Student: The target is the regulatory protein RecX from Bacteroidia, or possibly one domain of it. Its site is mostly helical, mixing hydrophobic, polar and charged side chains.

The target sequence is: MNEARDRALRKAKNLCAKSEKCAKDIKEKLRQWEIPIEFYEEIIEALYAGKFLDDLRYAESYVHDKIYLSKWGKQKVAFSLRSKDIADVTIQQALQEIDSERYEKGLLELLQKKEKSVKAKSVYEKKAKLIRFGVSRGFSMSEIDKILNEIV

The starting minibinder is: GETFAEQLARLARRHVRVVRDQRRRRAESGGEETEDALERRWHATPAGNVIAELAAVLAQGDPSPAQQEFLRIGLRILADHLDEAARP

Structure prediction before any mutation:
Amino acid sequence: MNEARDRALRKAKNLCAKSEKCAKDIKEKLRQWEIPIEFYEEIIEALYAGKFLDDLRYAESYVHDKIYLSKWGKQKVAFSLRSKDIADVTIQQALQEIDSERYEKGLLELLQKKEKSVKAKSVYEKKAKLIRFGVSRGFSMSEIDKILNEIV
Amino acid sequence: GETFAEQLARLARRHVRVVRDQRRRRAESGGEETEDALERRWHATPAGNVIAELAAVLAQGDPSPAQQEFLRIGLRILADHLDEAARP
């Protein structure tokens, strides 16, 4: 039992070294490796103590990828991080690091691309469809409305 | 007809029911979440955020014509998201 725990801890450290992980990622791996559940907490605690896990570091990496590369809005990123059991204060701290100019440029480009495929009978209907699309990507109505008023 | 506040209140009550139903379905799947399941849960989440934004506009007083357009669009989006999220 202690031997299996030690082996699992070493494997988990190796995974964390390859890319940022959250505790939920590691717990799923422990389940796949069939590690007895009574060892989960001590393994997770050891990973935090050794700085192999760090929720802010994870959230910052996640925010960077989803906001800048995937072009998600902040609301969707926050939702996804909550589902990974990242605390709200940590999520907000990571989101505050976003470059607002890059964020808005990404939204603008996303809306301009979507506009090319939107079929609408009026300017009002087109605006409504674009706002609906941006909301589905995690942007607030206020963020989208601001950008659309600047385009028109 | 219905005021903006009455429409928002009606849709907010519906939102509570949709969230309750989604929590039940997630529990039935064992609590583990695939990317597809996470995406489905996300579709219900914009409703809560839209409700909050529309409520903030109504709290400011009588809406201007621009705010009325914002409210009409938001209420339509809210209804559509709730319809989509309610599907099994």

Tutor: All structures and binding outcomes here are computed estimates, and none has been measured.

Student: The first mutant has L38F and E53L. Binder L38 rests on target F79, while binder E53 lies against target S140 and M141 and hydrogen-bonds to M141 and S142. Is predicted binding gained or reduced?

Tutor: Greatly reduced, so the start remains the current lead. No reliable bound arrangement emerges. Leucine cannot make glutamate's hydrogen bonds, a plausible cause, though two residues change together.

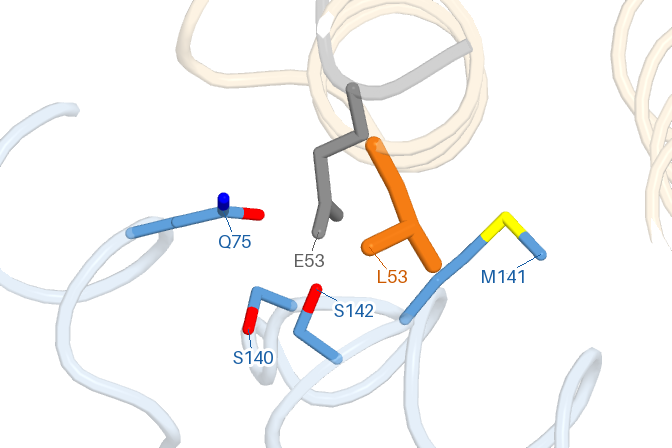
E53L is overlaid on the earlier pose near target Q75, S140, M141 and S142, with the old side chain gray, the new one orange and target residues blue. Here and below, any dashes link polar atoms that lie close in one sampled model; the description keeps to bonds found in a majority of the models.

Student: Binder W42 touches target Q75, K76, F79 and G138 and hydrogen-bonds to the S136 backbone. Is the W42F mutant predicted to bind more strongly?

Tutor: No, it appears to bind more weakly. Phenylalanine is smaller and has no ring NH, so the Q75 contact and the hydrogen bond go, which may explain the cost in this setting.

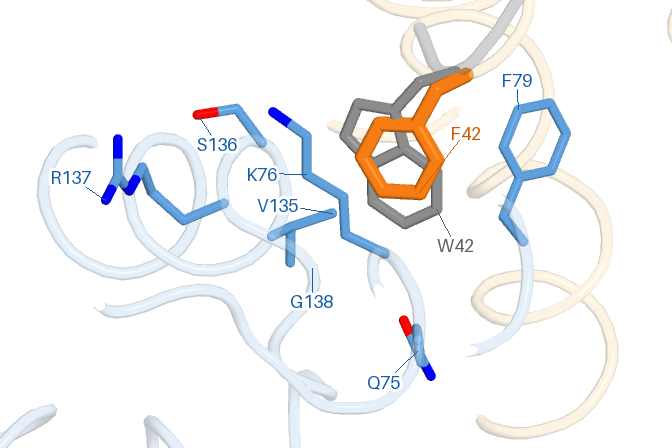
W42F is shown with target Q75, K76, F79, S136 and G138.

Student: Binder L38 meets target F79, and binder N49 hydrogen-bonds to target Q75. Should I prioritize L38F with N49D when choosing binders to make?

Tutor: No particular reason; predicted binding is unchanged. F38 reaches target W72, F79 and S80, and binder R41 gains a hydrogen bond to target S83. D49 touches Q75 without bonding. Gains and losses may cancel, or all be minor.

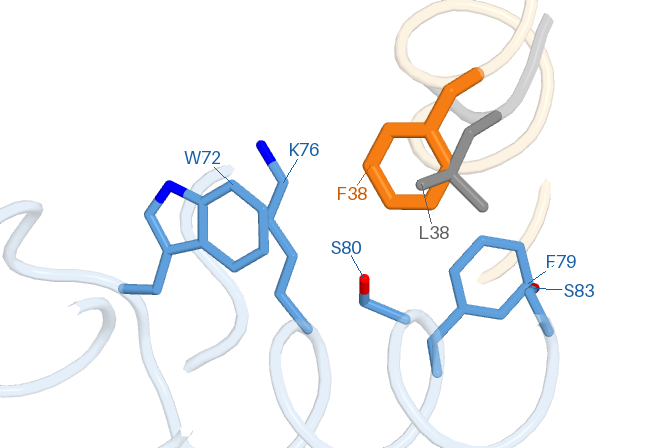
L38F is shown with target W72, F79 and S80.

Student: Tell me whether L38K, replacing that same leucine beside target F79, gains or loses affinity.

Tutor: It gains predicted affinity and becomes the current lead. K38 still touches F79, and binder R41 bonds to target S83, while binder W42 loses its bond to target S136. Lysine may suit this spot by laying its carbon chain on the ring and leaving its charge in water, but the contacts don't settle that.

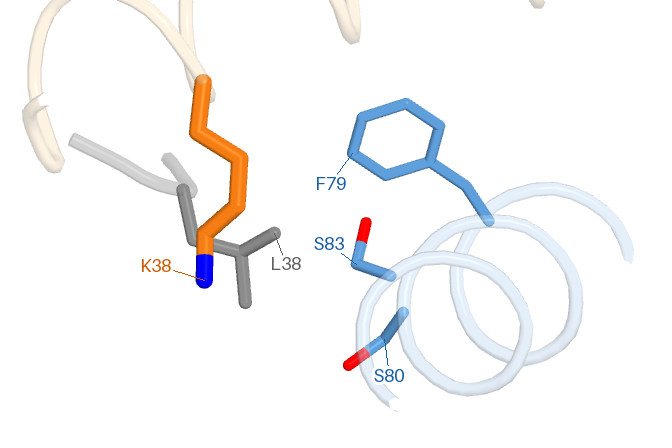
L38K is shown with target F79, S80 and S83.

Student: Binder R41 now touches target F79 and bonds to S83. True or false: the R41Y mutant binds less tightly than the current lead.

Tutor: True, it is predicted to bind less tightly. Y41 keeps F79 but loses the bond. Binder K38 also leaves F79 and binder I77 leaves target V135, although binder I73 gains target K127. A rigid ring may fit here less well than flexible arginine.

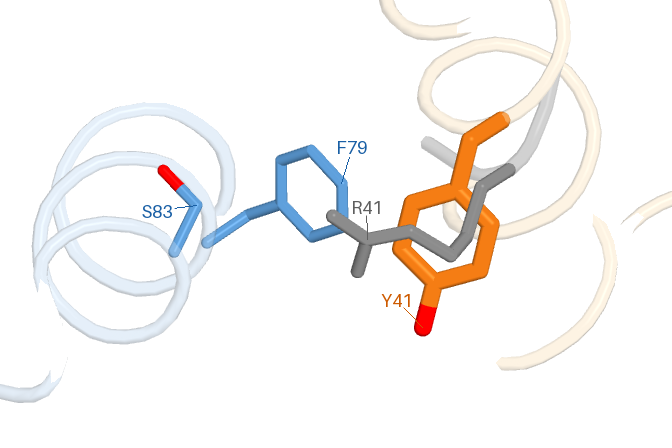
R41Y is shown with target F79 and S83.

Student: Binder K38 lies against target F79. Is binding gained or reduced with K38N?

Tutor: Reduced, in the prediction. N38 only grazes target F79 and S83. Binder R41 loses its S83 bond, while binder W42 regains its bond to target S136. Asparagine is probably too short and polar to cover F79.

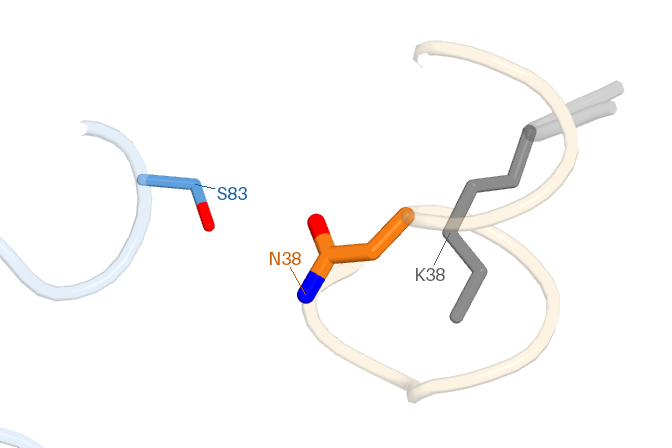
K38N is shown near target S83, with the old binder overlaid on the new pose.

Student: Binder W42 contacts target Q75, K76, F79 and G138, and binder R76 sits near the similarly charged target R132. Is W42F with R76E predicted to bind more strongly?

Tutor: No, it appears weaker. E76 forms a salt bridge with R132, but F42 keeps only target K76 and F79. Binder R41 loses its bond to target S83, and binder E53 its contact with target S140. The new charge pair apparently cannot offset the losses.

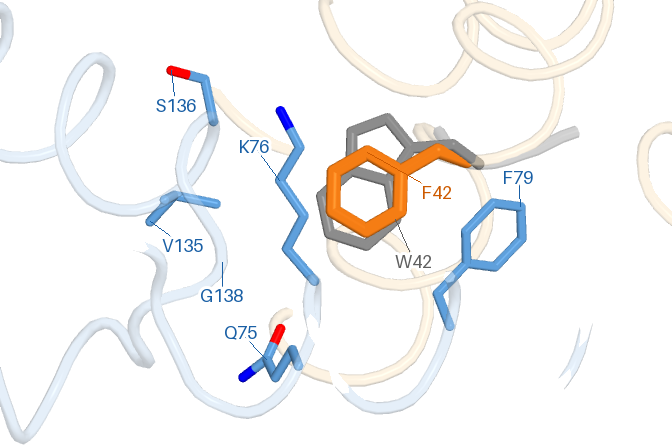
W42F is shown with target Q75, K76, F79 and G138.

Student: Binder F4, in the first helix, has no lasting target contact. Should I prioritize F4L?

Tutor: No particular reason; modelled binding is unchanged. Leucine stays off the target too. Binder R41 loses its bond to target S83, suggesting that this bond alone isn't decisive.

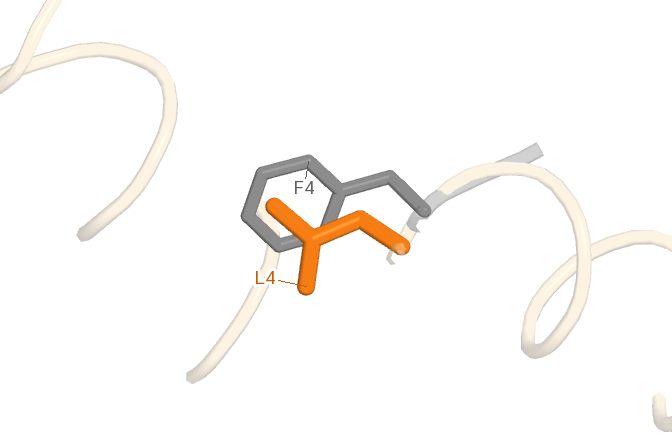
F4L is shown with no target residue close enough to draw.

Student: Binder G74, in the third helix, just brushes target M141. Tell me whether G74N gains or loses affinity.

Tutor: It loses a great deal of predicted affinity. N74 finds no stable contact, and the binder shifts. Binder E53 loses target S140 and its bond to the M141 backbone, and binder R26 nears the like charge of target K24. A salt bridge from binder E39 to target K76 doesn't rescue it. Glycine probably allows a close fit that leaves no room for asparagine.

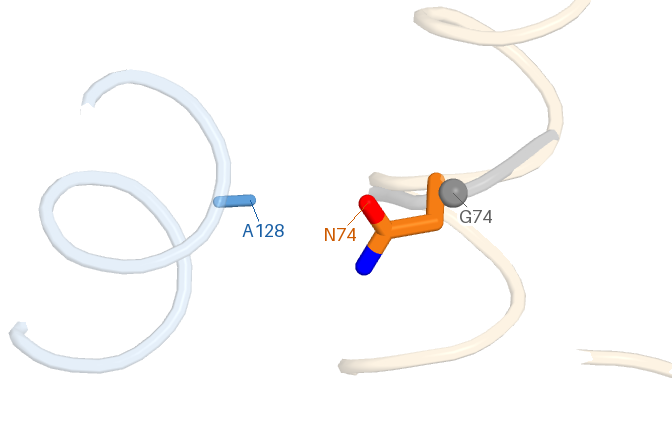
G74N is shown near target A128, with the old binder overlaid on the new pose.

Student: Binder D80 forms a salt bridge with target R132, and binder H81 skims target V135 and S136. True or false: D80P with H81W binds less tightly than the current lead.

Tutor: True, far less tightly by prediction. W81 lies against R132, V135 and S136, but P80 loses the salt bridge, and binder I77 loses target I131. Proline may also distort the helix, though the bulky tryptophan could share the blame.

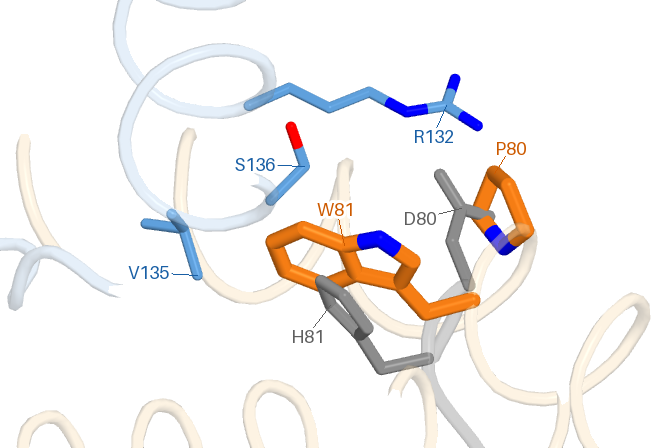
D80P and H81W are shown with target R132, V135 and S136.

Student: Binder R41 engages target F79 and S83, and binder E53 bonds to target M141 and S142. Is binding gained or reduced with R41L plus E53M?

Tutor: Predicted binding is greatly reduced, with no dependable placement on the target. Both mutants that make position 53 hydrophobic fare this way, pointing to its hydrogen bonds, though neither isolates that substitution.

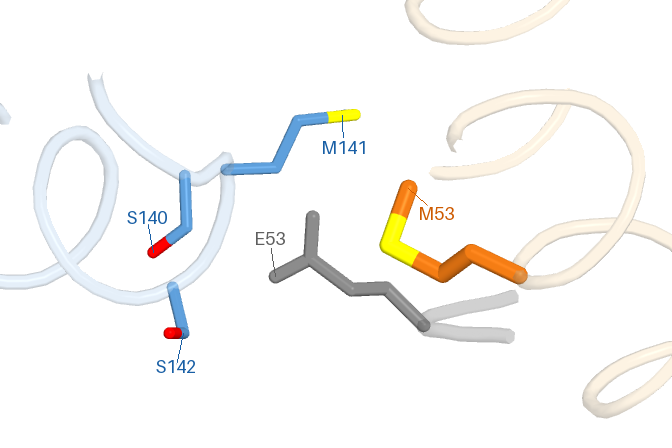
E53M is shown with target S140, M141 and S142.

Student: Binder L54 has only glancing contact with target M141. Is L54N predicted to bind more strongly?

Tutor: No, it appears comparable. Asparagine grazes M141 too, so this position probably contributes little to the interface.

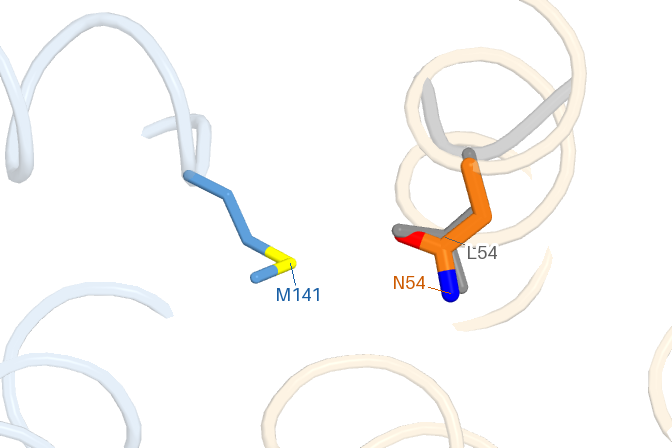
L54N is shown with target M141.

Student: Binder W42 touches target Q75, K76, F79 and G138, while binder P46 brushes target Q75 and V135. Should I prioritize W42F with P46A?

Tutor: Yes, prioritize it; predicted binding rises, and both substitutions join L38K in the current lead. F42 touches K76 and F79, and A46 skims V135. Binder T45 gains contact with target F79, and binder I73 with target K127. Replacing proline may relax the helix and let the smaller ring settle. W42F loses in its other settings, but without P46A alone, the credit belongs to the pair.

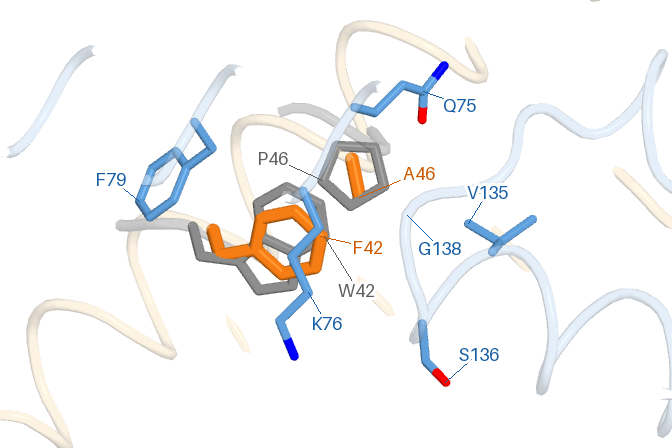
W42F and P46A are shown with target Q75, K76, F79 and V135.

Student: Binder E35 makes no persistent target contact. Tell me whether E35D gains or loses affinity.

Tutor: Neither; computed affinity is unchanged. Aspartate keeps the charge and also stays off the target, which probably explains it.

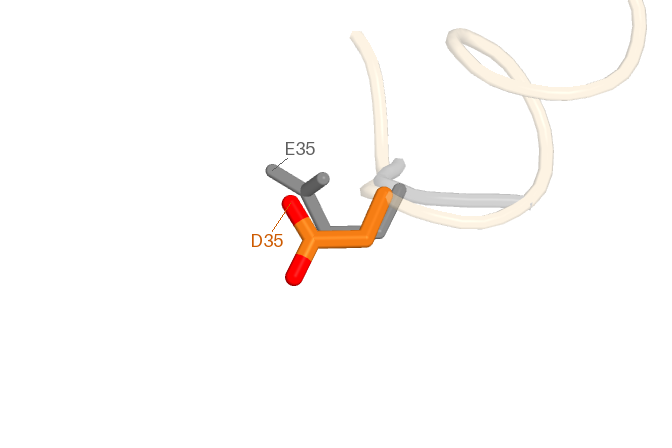
E35D is shown with no target residue close enough to draw.

Student: Binder T45 now rests on target F79. True or false: T45S binds less tightly than the current lead.

Tutor: False; expected binding is roughly equal. Serine still meets F79, so threonine's methyl seems dispensable. Binder N49 loses its bond to target Q75, and binder I73 its contact with target K127, without evident cost.

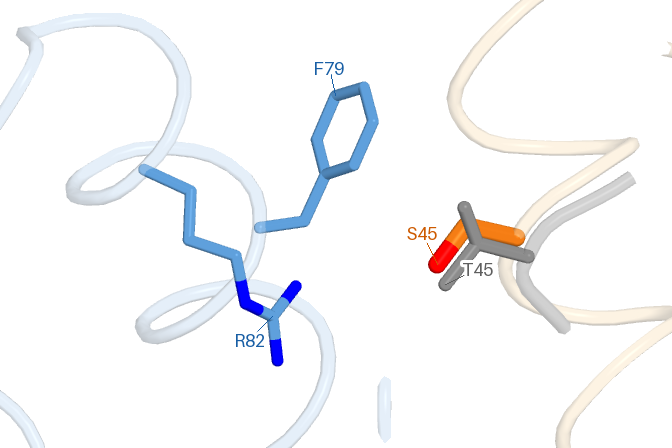
T45S is shown with target F79 and R82.

Student: Binder R41 engages target F79 and S83. Binder E69 touches target Y124 and forms a salt bridge with K127. Is binding gained or reduced with R41T plus E69Q?

Tutor: Reduced, as modelled. T41 keeps F79 but not S83, and binder K38 slips off F79. Q69 keeps Y124 but trades the salt bridge for a hydrogen bond. Either weaker charge pairing or thinner coverage of F79 could be responsible.

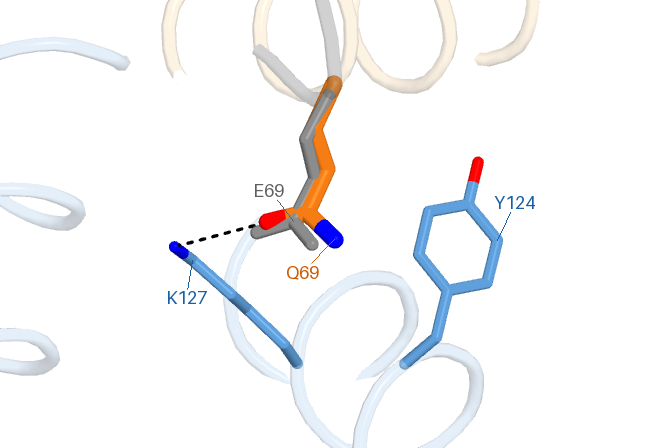
E69Q is shown with target Y124 and K127.

Student: Binder N49 bonds to target Q75, and in the current lead binder R76 forms a salt bridge with target E125. Is N49A with R76E predicted to bind more strongly?

Tutor: No, it appears comparable. A49 hardly reaches Q75, and E76 only brushes target Y124 and R132. Both polar links seem expendable, perhaps because water readily replaces them.

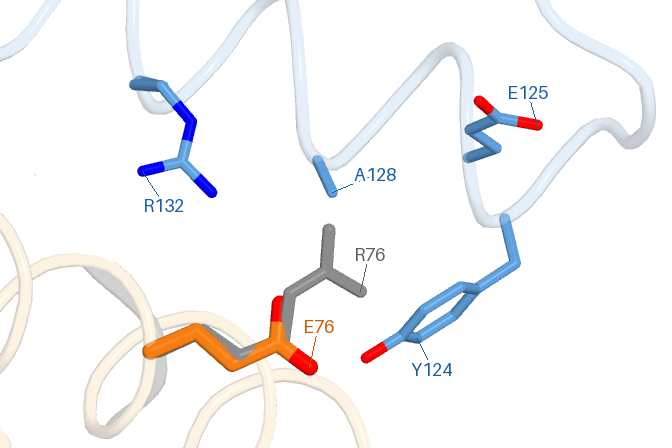
R76E is shown with target Y124, E125, A128 and R132.

Student: Binder K38 touches target F79, and binder R76 pairs with target E125. Should I prioritize K38L with R76F?

Tutor: No particular reason; predicted binding is unchanged. L38 still covers F79, F76 skims target R132, and binder R41 loses its bond to target S83. Lysine's earlier advantage may depend on its surroundings or be offset by R76F; the contacts don't say which.

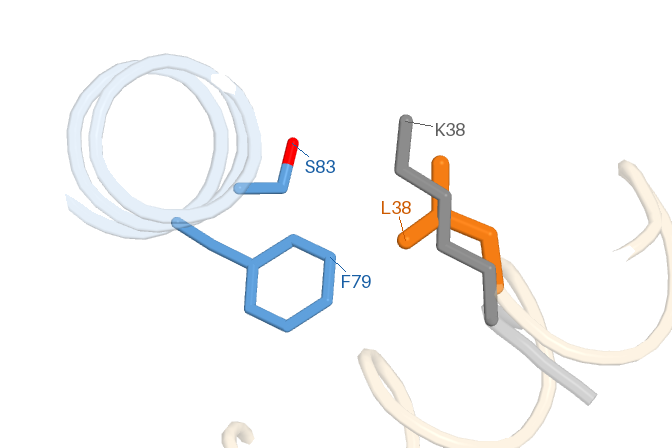
K38L is shown with target F79 and S83.

Student: Binder E84 has no regular contact with the target. Tell me whether E84Y gains or loses affinity.

Tutor: Neither; predicted affinity is unchanged. Tyrosine finds no partner either, probably because it lies beyond the interface.

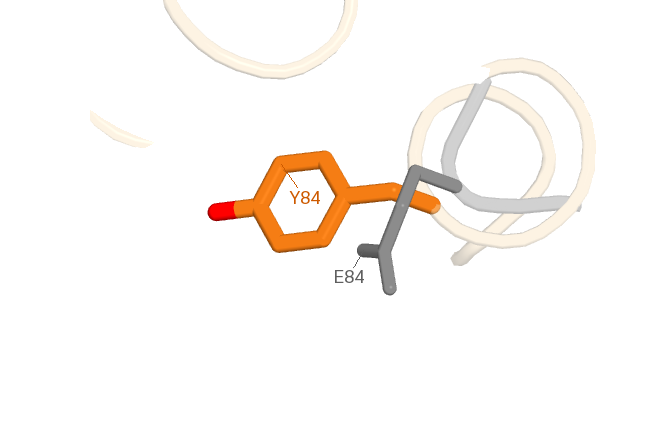
E84Y is shown with no target residue close enough to draw.

Student: Which design is best overall?

Tutor: The one carrying L38K, W42F and P46A, which is predicted to bind far better than the start, with a confidently modelled interface.

Its sequence is: GETFAEQLARLARRHVRVVRDQRRRRAESGGEETEDAKERRFHATAAGNVIAELAAVLAQGDPSPAQQEFLRIGLRILADHLDEAARP

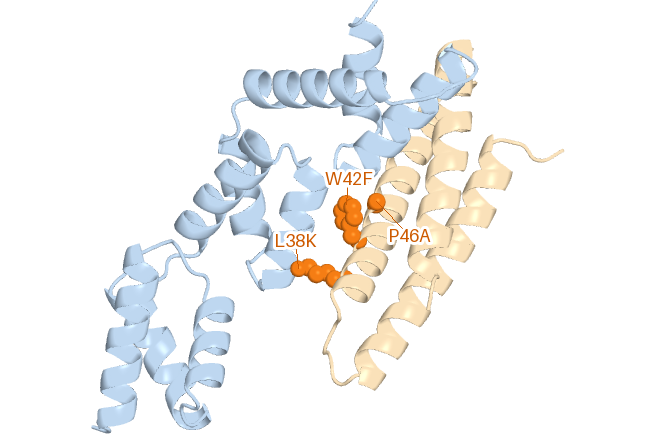
The final complex has the target in pale blue and the binder in pale orange, with side chains that differ from the start as orange spheres.

Student: So what does this target want from a binder?

Tutor: The predictions favor two helices covering its hydrophobic patches, flanked by polar partners. On the binder's second helix, K38, R41, F42 and T45 surround target F79. They favor enough reach at 38, arginine at 41, and phenylalanine at 42 together with alanine at 46; serine also serves at 45. Binder V50 meets target M141, and glutamate at 53 accepts hydrogen bonds from target M141 and S142.

On the third helix, binder F70, I73 and I77, never varied here, supply hydrophobic contact with target M141, Y124, I131 and V135. The favored design keeps acids at 69 and 80, facing target K127 and R132, and glycine at 74.

The predictions disfavor asparagine at 38 or 74 and tyrosine at 41. From paired substitutions only, they also argue against hydrophobic residues at 53, D80P with H81W, and R41T with E69Q. Binder positions 4, 35, 49, 54, 76 and 84 appear more forgiving.